Researcher: The target is a ribonuclease P protein component from unclassified Elusimicrobiota, possibly just one domain of it. The site mixes oily side chains with positively charged ones. How can a nanobody cover the first kind while accommodating the second?

The target sequence: MKKFSFPGSARLRGRKIFEFVFDKGTKVSTRDLVMWFCLPGSETAADTRPASRGSGGRTAEMGLVVSKKTGGAVRRNRLKRLMREAFRLSKAALTDGTRIIVYPKAGCGIKNLSDARNAMNAVWARAKIKKC

The starting nanobody: QVKLEESGGGLVQAGGSLRLSCAASGRTSSIFGMGWFRQTPGKERELVAAIFIDEGETHYADSVKGRFTISRDNAKSTVYLQMNSLKPEDTAVYYCAARLLEGLSPYWGPGTQVTVSS

A model of the two together, with the target as the first chain:
Amino acid sequence: MKKFSFPGSARLRGRKIFEFVFDKGTKVSTRDLVMWFCLPGSETAADTRPASRGSGGRTAEMGLVVSKKTGGAVRRNRLKRLMREAFRLSKAALTDGTRIIVYPKAGCGIKNLSDARNAMNAVWARAKIKKC
Amino acid sequence: QVKLEESGGGLVQAGGSLRLSCAASGRTSSIFGMGWFRQTPGKERELVAAIFIDEGETHYADSVKGRFTISRDNAKSTVYLQMNSLKPEDTAVYYCAARLLEGLSPYWGPGTQVTVSS
Repeated sequence: MKKFSFPGSARLRGRKIFEFVFDKGTKVSTRDLVMWFCLPGSETAADTRPASRGSGGRTAEMGLVVSKKTGGAVRRNRLKRLMREAFRLSKAALTDGTRIIVYPKAGCGIKNLSDARNAMNAVWARAKIKKC
Repeated sequence: QVKLEESGGGLVQAGGSLRLSCAASGRTSSIFGMGWFRQTPGKERELVAAIFIDEGETHYADSVKGRFTISRDNAKSTVYLQMNSLKPEDTAVYYCAARLLEGLSPYWGPGTQVTVSS
């Protein structure tokens, strides 16, 4: 029996993800999603900042941005829940330490968990960020 | 392309307030997020605050929570950083940044100096 889960919208990890999106993220798009991503160790070779990070995390992390253009509050909240659950179920397929921000497009056809998982798998495949 | 122009920096005593503005011009319709970074000489830029334009969701560095507020003009591609209870540690060059749905790289403004004297 599951107790409960915490939504990711208030997580402190989101700040580091947003910082990377504004500075270093690589963009990819599919029909339903825009995604920015950073692989572990993907900083440029010219970036010689002091070593201040711990070891790479084992699990990929996602920030999620849902535009008001996707619908009203009920639709947006449902879309957030679907996308977060799809990520939780699928993130083991991503290279450990991968960081992504996902932006569902206006007019995307995501209606249920299966749609959300399919949309994520498609954009992840295009970005070539899944494990072998 | 997008141009960013910061304003509102300057010298202020500790405990005081400043309001920074960042005006975006050009092809601004696909900006999905804007934010403020700051940098002191010899250190990496750090995120101060960010806002997602359509959603209005905001994020803050722990060091500025409760003191700084990011907001935007509803009708314009302009974001603001209200900085209250300023400390000497807040002294830095503040850069506005924008991420677009199109394009590969963020846009950065030229920066504005904020100096907080004790």

Modeller: Every structure and binding outcome here is predicted, and none is measured. Numbering runs sequentially along each chain, without an antibody scheme. Each step mutates the parent, meaning the best design so far.

Researcher: What happens with E57I in CDR2 and R99D in CDR3?

Modeller: The start has no reliable placement, so neither old residue has known contacts. With both mutations the modelled interface improves, giving a new parent. Binder Ile57 grazes target Phe18, while Asp99 rests against target Val21 and Phe22 and forms a salt bridge with Lys27. Reversing the charge beside that lysine plausibly helps, though the mutations aren't separated.

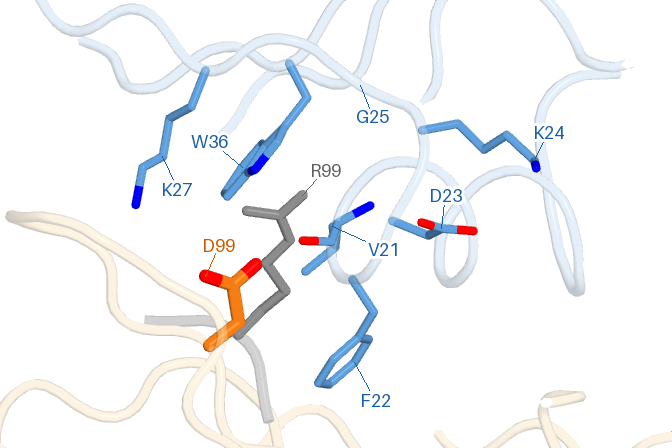
R99D near target Val21, Phe22 and Lys27, with the old side chain gray, the new one orange and target residues blue. Each close-up shows one of several predicted models, with close polar atoms joined by dashes; the discussion ignores those that don't recur across predictions.

Researcher: And F32L with G33A, in CDR1?

Modeller: Binder Phe32 lies against target Val21, Trp36 and Tyr103, and Gly33 skims Phe22. The variant is far more likely to bind, by the model, and becomes the parent. Leu32 keeps target Trp36 and Tyr103, Ala33 settles against Phe22, and binder Phe52 gains target Tyr103. The added methyl may fill a small gap, but credit belongs to the pair.

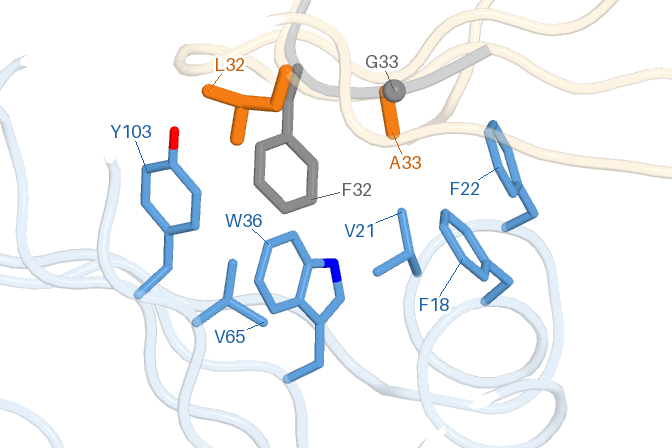
F32L and G33A beside target Phe22, Trp36 and Tyr103.

Researcher: Suppose L32F restores the ring, alongside L104P in CDR3.

Modeller: Binder Leu32 contacts target Trp36 and Tyr103; Leu104 brushes Lys27. The modelled interface deteriorates. Phe32 regains target Val21 and Pro104 still brushes Lys27, but binder Phe52 and Glu55 lose their contacts with target Tyr103. Either the ring or the stiffer loop could be responsible.

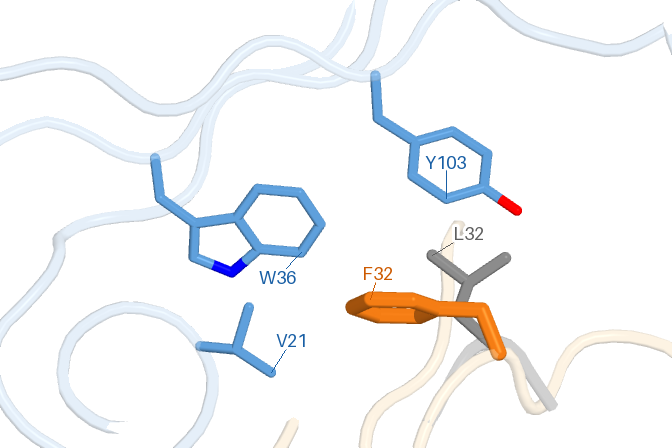
L32F with target Val21, Trp36 and Tyr103.

Researcher: What about F52L in CDR2 with L100W in CDR3?

Modeller: Binder Phe52 covers target Ile17, Phe18, Val65 and Tyr103, and Leu100 has a backbone hydrogen bond to Lys27. By the model, binding becomes far less likely. No dependable pose remains, so I cannot separate the lost ring from the added bulk.

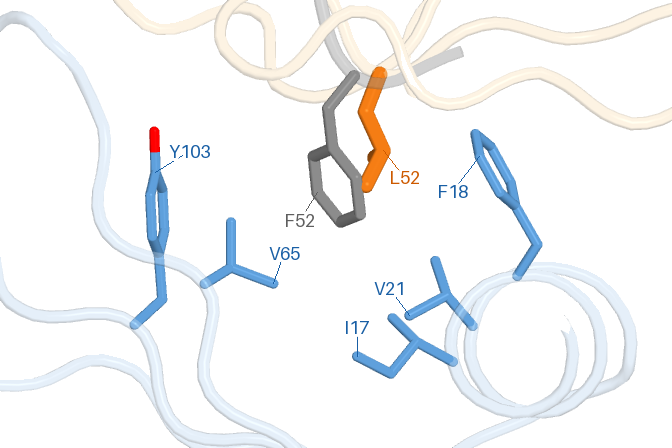
F52L near target Ile17, Phe18, Val65 and Tyr103.

Researcher: How does S29N in CDR1 fare with A50F in CDR2?

Modeller: Binder Ser29 just reaches target Lys69, and Ala50 sits against Phe18. The modelled interface deteriorates sharply. Asn29 remains marginal, while Phe50 touches target Ile17, Phe18 and Phe22. The added contacts don't explain the loss, though a large ring may crowd this spot.

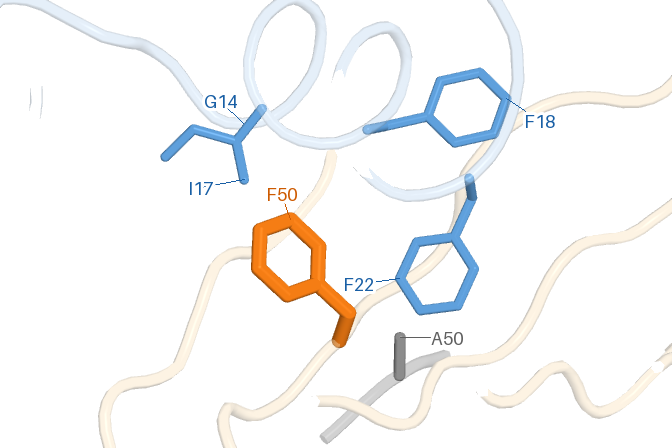
A50F among target Ile17, Phe18 and Phe22.

Researcher: Take F52V and E55Y, both in CDR2.

Modeller: Binder Phe52 covers its hydrophobic patch, while Glu55 lies against target Val65 and Ser67 and hydrogen-bonds to Tyr103. This pair is much less likely to bind, by the model, and has no trustworthy placement. Shrinking one side chain while removing the other's charge may leave the loop too little grip.

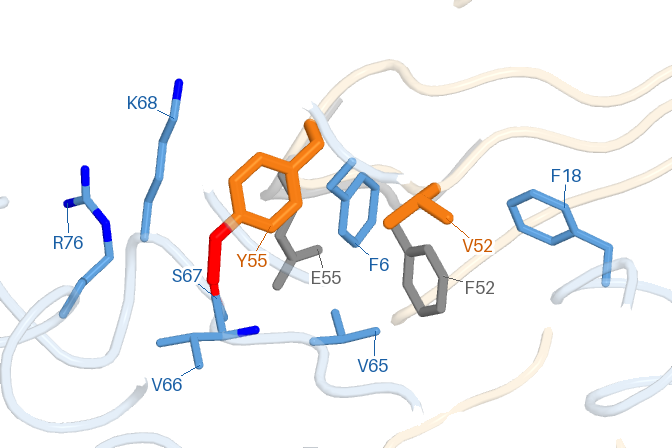
E55Y and F52V near target Phe18, Val65 and Ser67.

Researcher: What do A33V and L100D do?

Modeller: Binder Ala33 meets target Phe22, and Leu100 bonds to Lys27 through its backbone. The modelled interface deteriorates. Val33 reaches target Phe18, Val21 and Phe22, and Asp100 keeps the backbone bond while adding a salt bridge to Lys27. These gains don't account for the outcome; perhaps branching fits poorly, or the neighbouring aspartates repel.

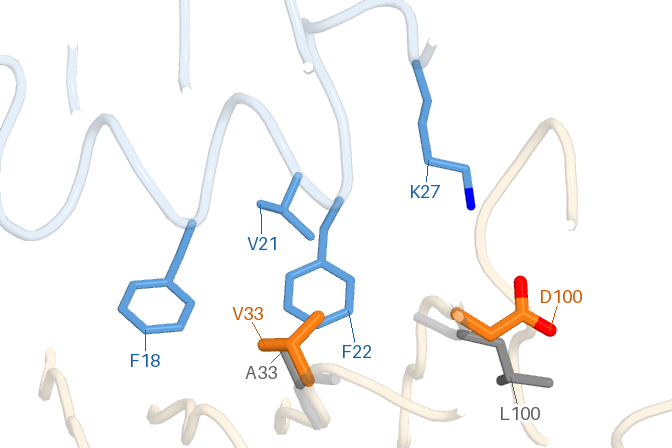
A33V and L100D with target Phe18, Val21, Phe22 and Lys27.

Researcher: Consider G35F, E55L, A97I and A98H together.

Modeller: Binder Gly35 in CDR1 and Ala98 in CDR3 graze target Phe22, Ala97 sits against it, and Glu55 hydrogen-bonds to target Tyr103. The model makes binding far less likely and finds no convincing pose. Enlarging the small residues may close the space Phe22 occupies, although the glutamate is gone too.

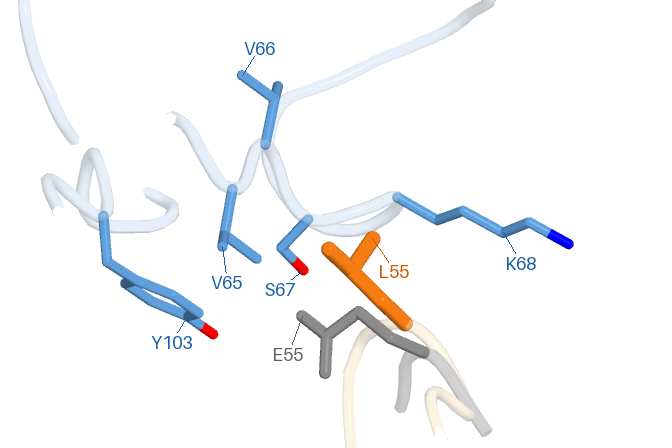
E55L beside target Val65, Ser67 and Tyr103.

Researcher: And A33F paired with I51V?

Modeller: Binder Ala33 contacts target Phe22, while Ile51 in CDR2 skims Phe18. There is a steep deterioration in the modelled interface. Phe33 touches target Val21, Phe22 and Trp36, Val51 stays peripheral, and binder Asp99 loses target Val21. Both residues larger than alanine at 33 accompany losses, suggesting limited room.

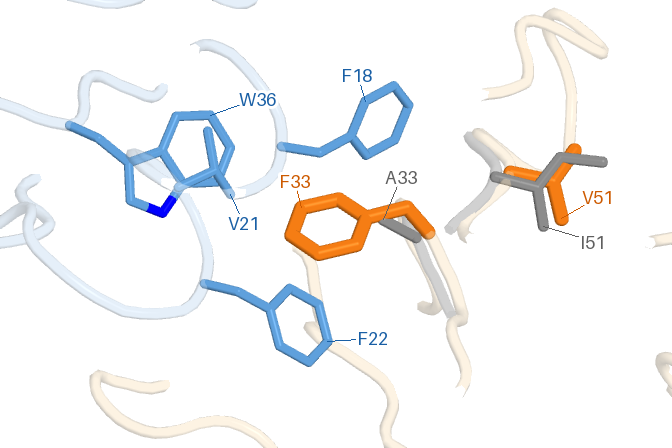
A33F and I51V near target Phe18, Val21, Phe22 and Trp36.

Researcher: What comes of S29T, G35D, E55R and I57M?

Modeller: Binder Ser29, Gly35 and Ile57 have only glancing contacts, with target Lys69, Phe22, and Phe18 plus Val65 respectively; Glu55 holds its hydrogen bond. The variant is far less likely to bind, by the model, with no credible pose. Arginine may be unwelcome near the target's lysines, and burying aspartate beside Phe22 could be costly.

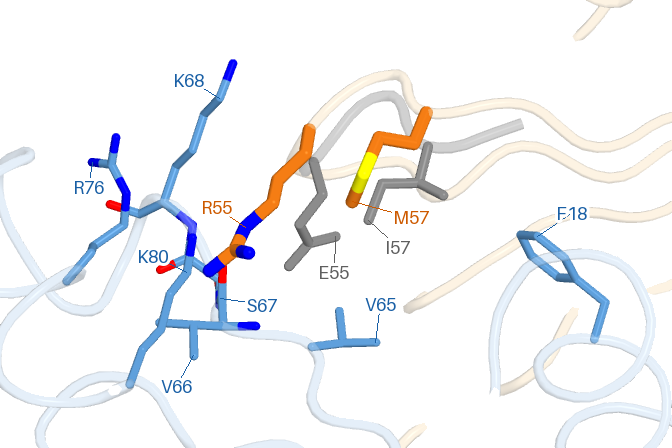
E55R and I57M, with the variant laid onto the earlier design's pose, near target Phe18, Val65 and Lys68.

Researcher: How about G35S, E55Y, A97L and L101Q?

Modeller: Binder Gly35 and Ala97 border target Phe22, Glu55 meets Val65, Ser67 and Tyr103, and Leu101 in CDR3 leans on target Lys105. Again the modelled interface deteriorates greatly, leaving no reliable arrangement. Crowding around Phe22 and removal of the glutamate recur as suspects, neither isolated.

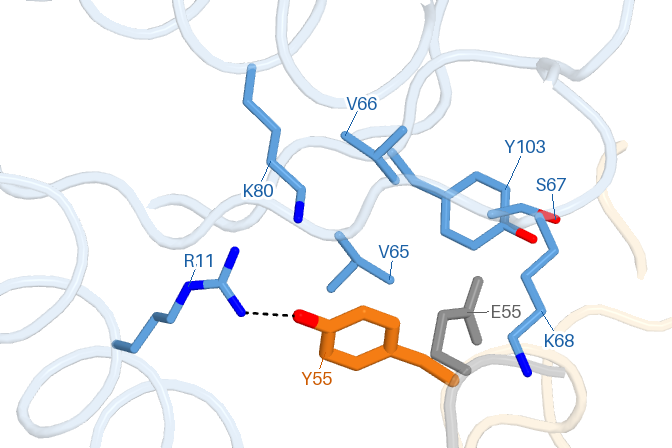
E55Y with target Val65, Ser67, Lys68 and Tyr103.

Researcher: What if CDR3 takes D99I and E102G?

Modeller: Binder Asp99 touches target Val21 and pairs with Lys27, which Glu102 only brushes. Binding is less likely, by the model. Ile99 contacts target Val21 and Phe22, and Gly102 makes a backbone hydrogen bond to Lys27. These apparently fail to compensate for losing the salt bridge and two negative charges.

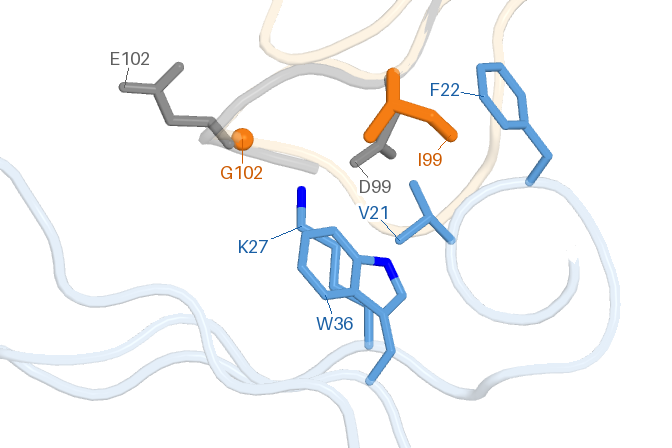
D99I and E102G around target Val21, Phe22 and Lys27.

Researcher: Where do L32F, F52L, I57E and G103Y lead?

Modeller: Binder Leu32 contacts target Trp36 and Tyr103, Phe52 covers Ile17, Phe18, Val65 and Tyr103, and Ile57 grazes Phe18 and Val65. Binder Gly103 in CDR3 has a backbone bond to target Lys27. The modelled interface improves, and this becomes the parent.

Phe32 now spans target Val21, Trp36, Val65 and Tyr103, while Leu52 keeps only Phe18. Glu57 lightly touches target Arg13, Gly14, Ile17 and Phe18, and the binder's new Tyr103 retains the backbone bond. Binder Leu101 gains target Tyr103 as Glu55 loses its hydrogen bond there.

L32F and F52L each appeared in a losing variant, so context matters. Perhaps the smaller residue at 52 makes room for the ring at 32, but the other mutations may contribute.

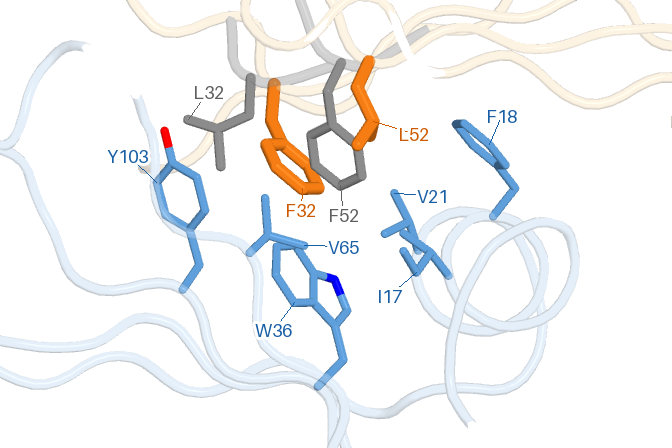
F52L and L32F among target Phe18, Val21, Trp36, Val65 and Tyr103.

Researcher: From that parent, what do F32I and E55S give?

Modeller: Binder Phe32 spans that hydrophobic patch, and Glu55 rests on target Val65. By the model, the result is much less likely to bind. Ile32 keeps just target Trp36 and Tyr103, Ser55 has no lasting contact, and binder Asp54 trades its salt bridge with target Lys69 for contacts with Ser67 and Lys68. With Val65 uncovered by both positions, CDR2 may slip.

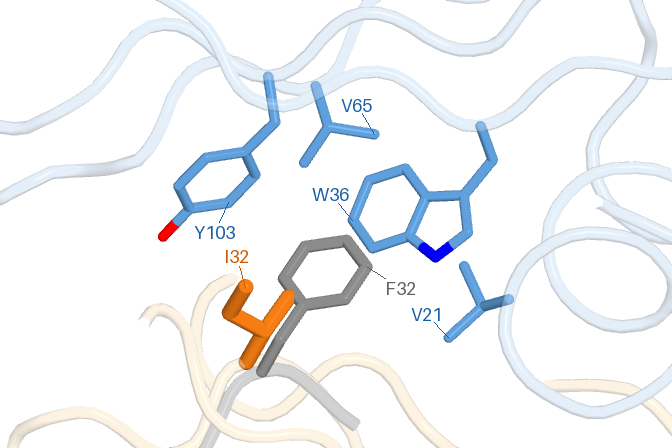
F32I beside target Val21, Trp36, Val65 and Tyr103.

Researcher: And D54Y, T58Y, D99M and P106V?

Modeller: Binder Asp54 and Asp99 pair with target Lys69 and Lys27. Thr58 in CDR2 skims target Phe18, and Pro106 in CDR3 lies against Phe22. The modelled interface deteriorates severely, and no dependable pose emerges. Removing both salt bridges is a plausible cause.

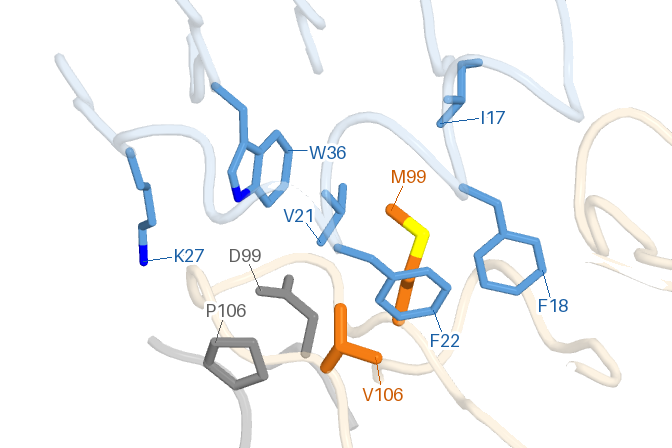
D99M and P106V near target Val21, Phe22 and Lys27.

Researcher: What does F32I do in company with P106W?

Modeller: Binder Phe32 covers target Val21, Trp36, Val65 and Tyr103, and Pro106 meets Phe22. This variant is less likely to bind, by the model. The pose shifts, leaving Ile32 with only target Tyr103. Trp106 contacts target Phe22 and Trp36 and hydrogen-bonds to the Phe22 backbone, but binder Ala33 and Ala50 lose target Phe18. The bulky tryptophan may displace the binder from its closer fit.

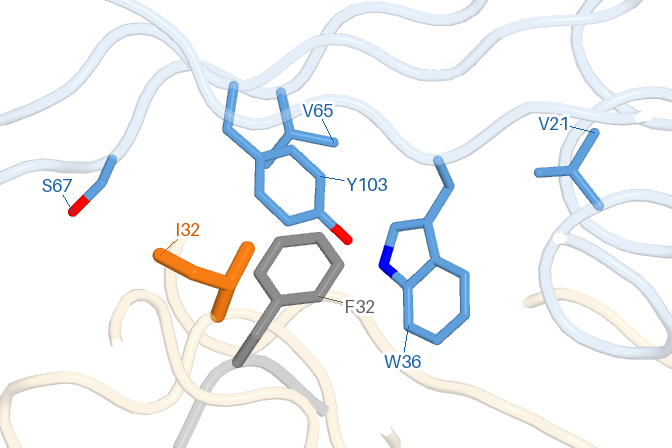
F32I with target Val21, Trp36, Val65 and Tyr103.

Researcher: How do S29Y, A97W, D99L and L101F fare?

Modeller: Binder Ser29 has a backbone bond to target Lys69, Ala97 meets Phe22, and Asp99 pairs with Lys27. Leu101 contacts target Val34 and Tyr103, its backbone bonding to Lys27. Binding becomes far less likely, by the model, with no reliable placement. Added bulk and the lost charge could both contribute.

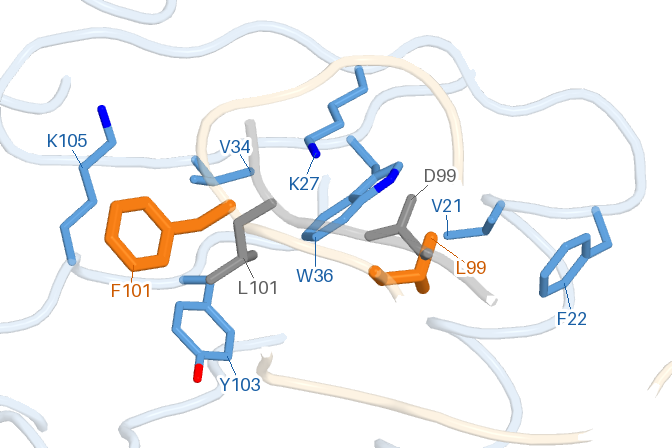
L101F and D99L near target Lys27, Val34 and Tyr103.

Researcher: Which design comes out best overall?

Modeller: The parent from step 13, which has a confidently predicted interface and is far more likely to bind than the start, by the model. It carries G33A, F52L, R99D and G103Y, with positions 32 and 57 back to their original residues.

Its sequence: QVKLEESGGGLVQAGGSLRLSCAASGRTSSIFAMGWFRQTPGKERELVAAILIDEGETHYADSVKGRFTISRDNAKSTVYLQMNSLKPEDTAVYYCAADLLEYLSPYWGPGTQVTVSS

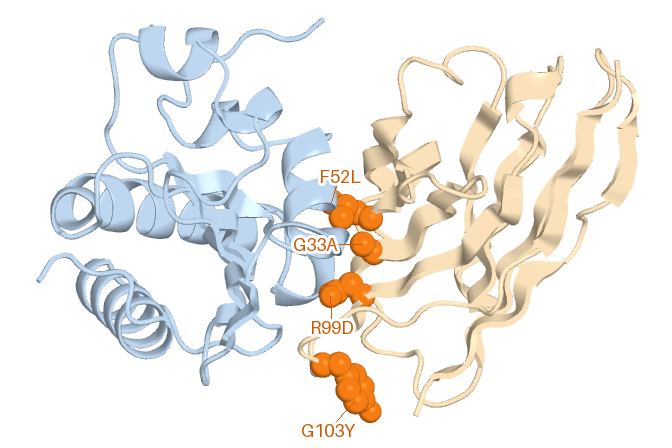
The final complex, with the target pale blue, the binder pale orange and side chains that differ from the start as orange spheres.

Researcher: So what does this target want from a binder?

Modeller: The predictions favor a close hydrophobic fit around target Phe18 and Phe22, made from compact binder residues Ala33, Ala50, Ala97 and Pro106, together with Leu52 and framework Phe37. Alongside Leu52, they favor an aromatic ring at binder 32 to span target Val21, Trp36, Val65 and Tyr103, with binder Leu101 covering target Val34 and Tyr103.

At the edges they favor acidic side chains: binder Asp99 for target Lys27, Asp54 for Lys69, and Glu55 beside Val65. The backbone at binder 100, 101 and 103 also holds target Lys27.

They disfavor replacing those acids, putting isoleucine at binder 32, or enlarging Ala33, Gly35, Ala50 and Ala97. Extra contacts alone do not ensure a better prediction. Since every step combines mutations, these preferences are inferences from patterns across variants.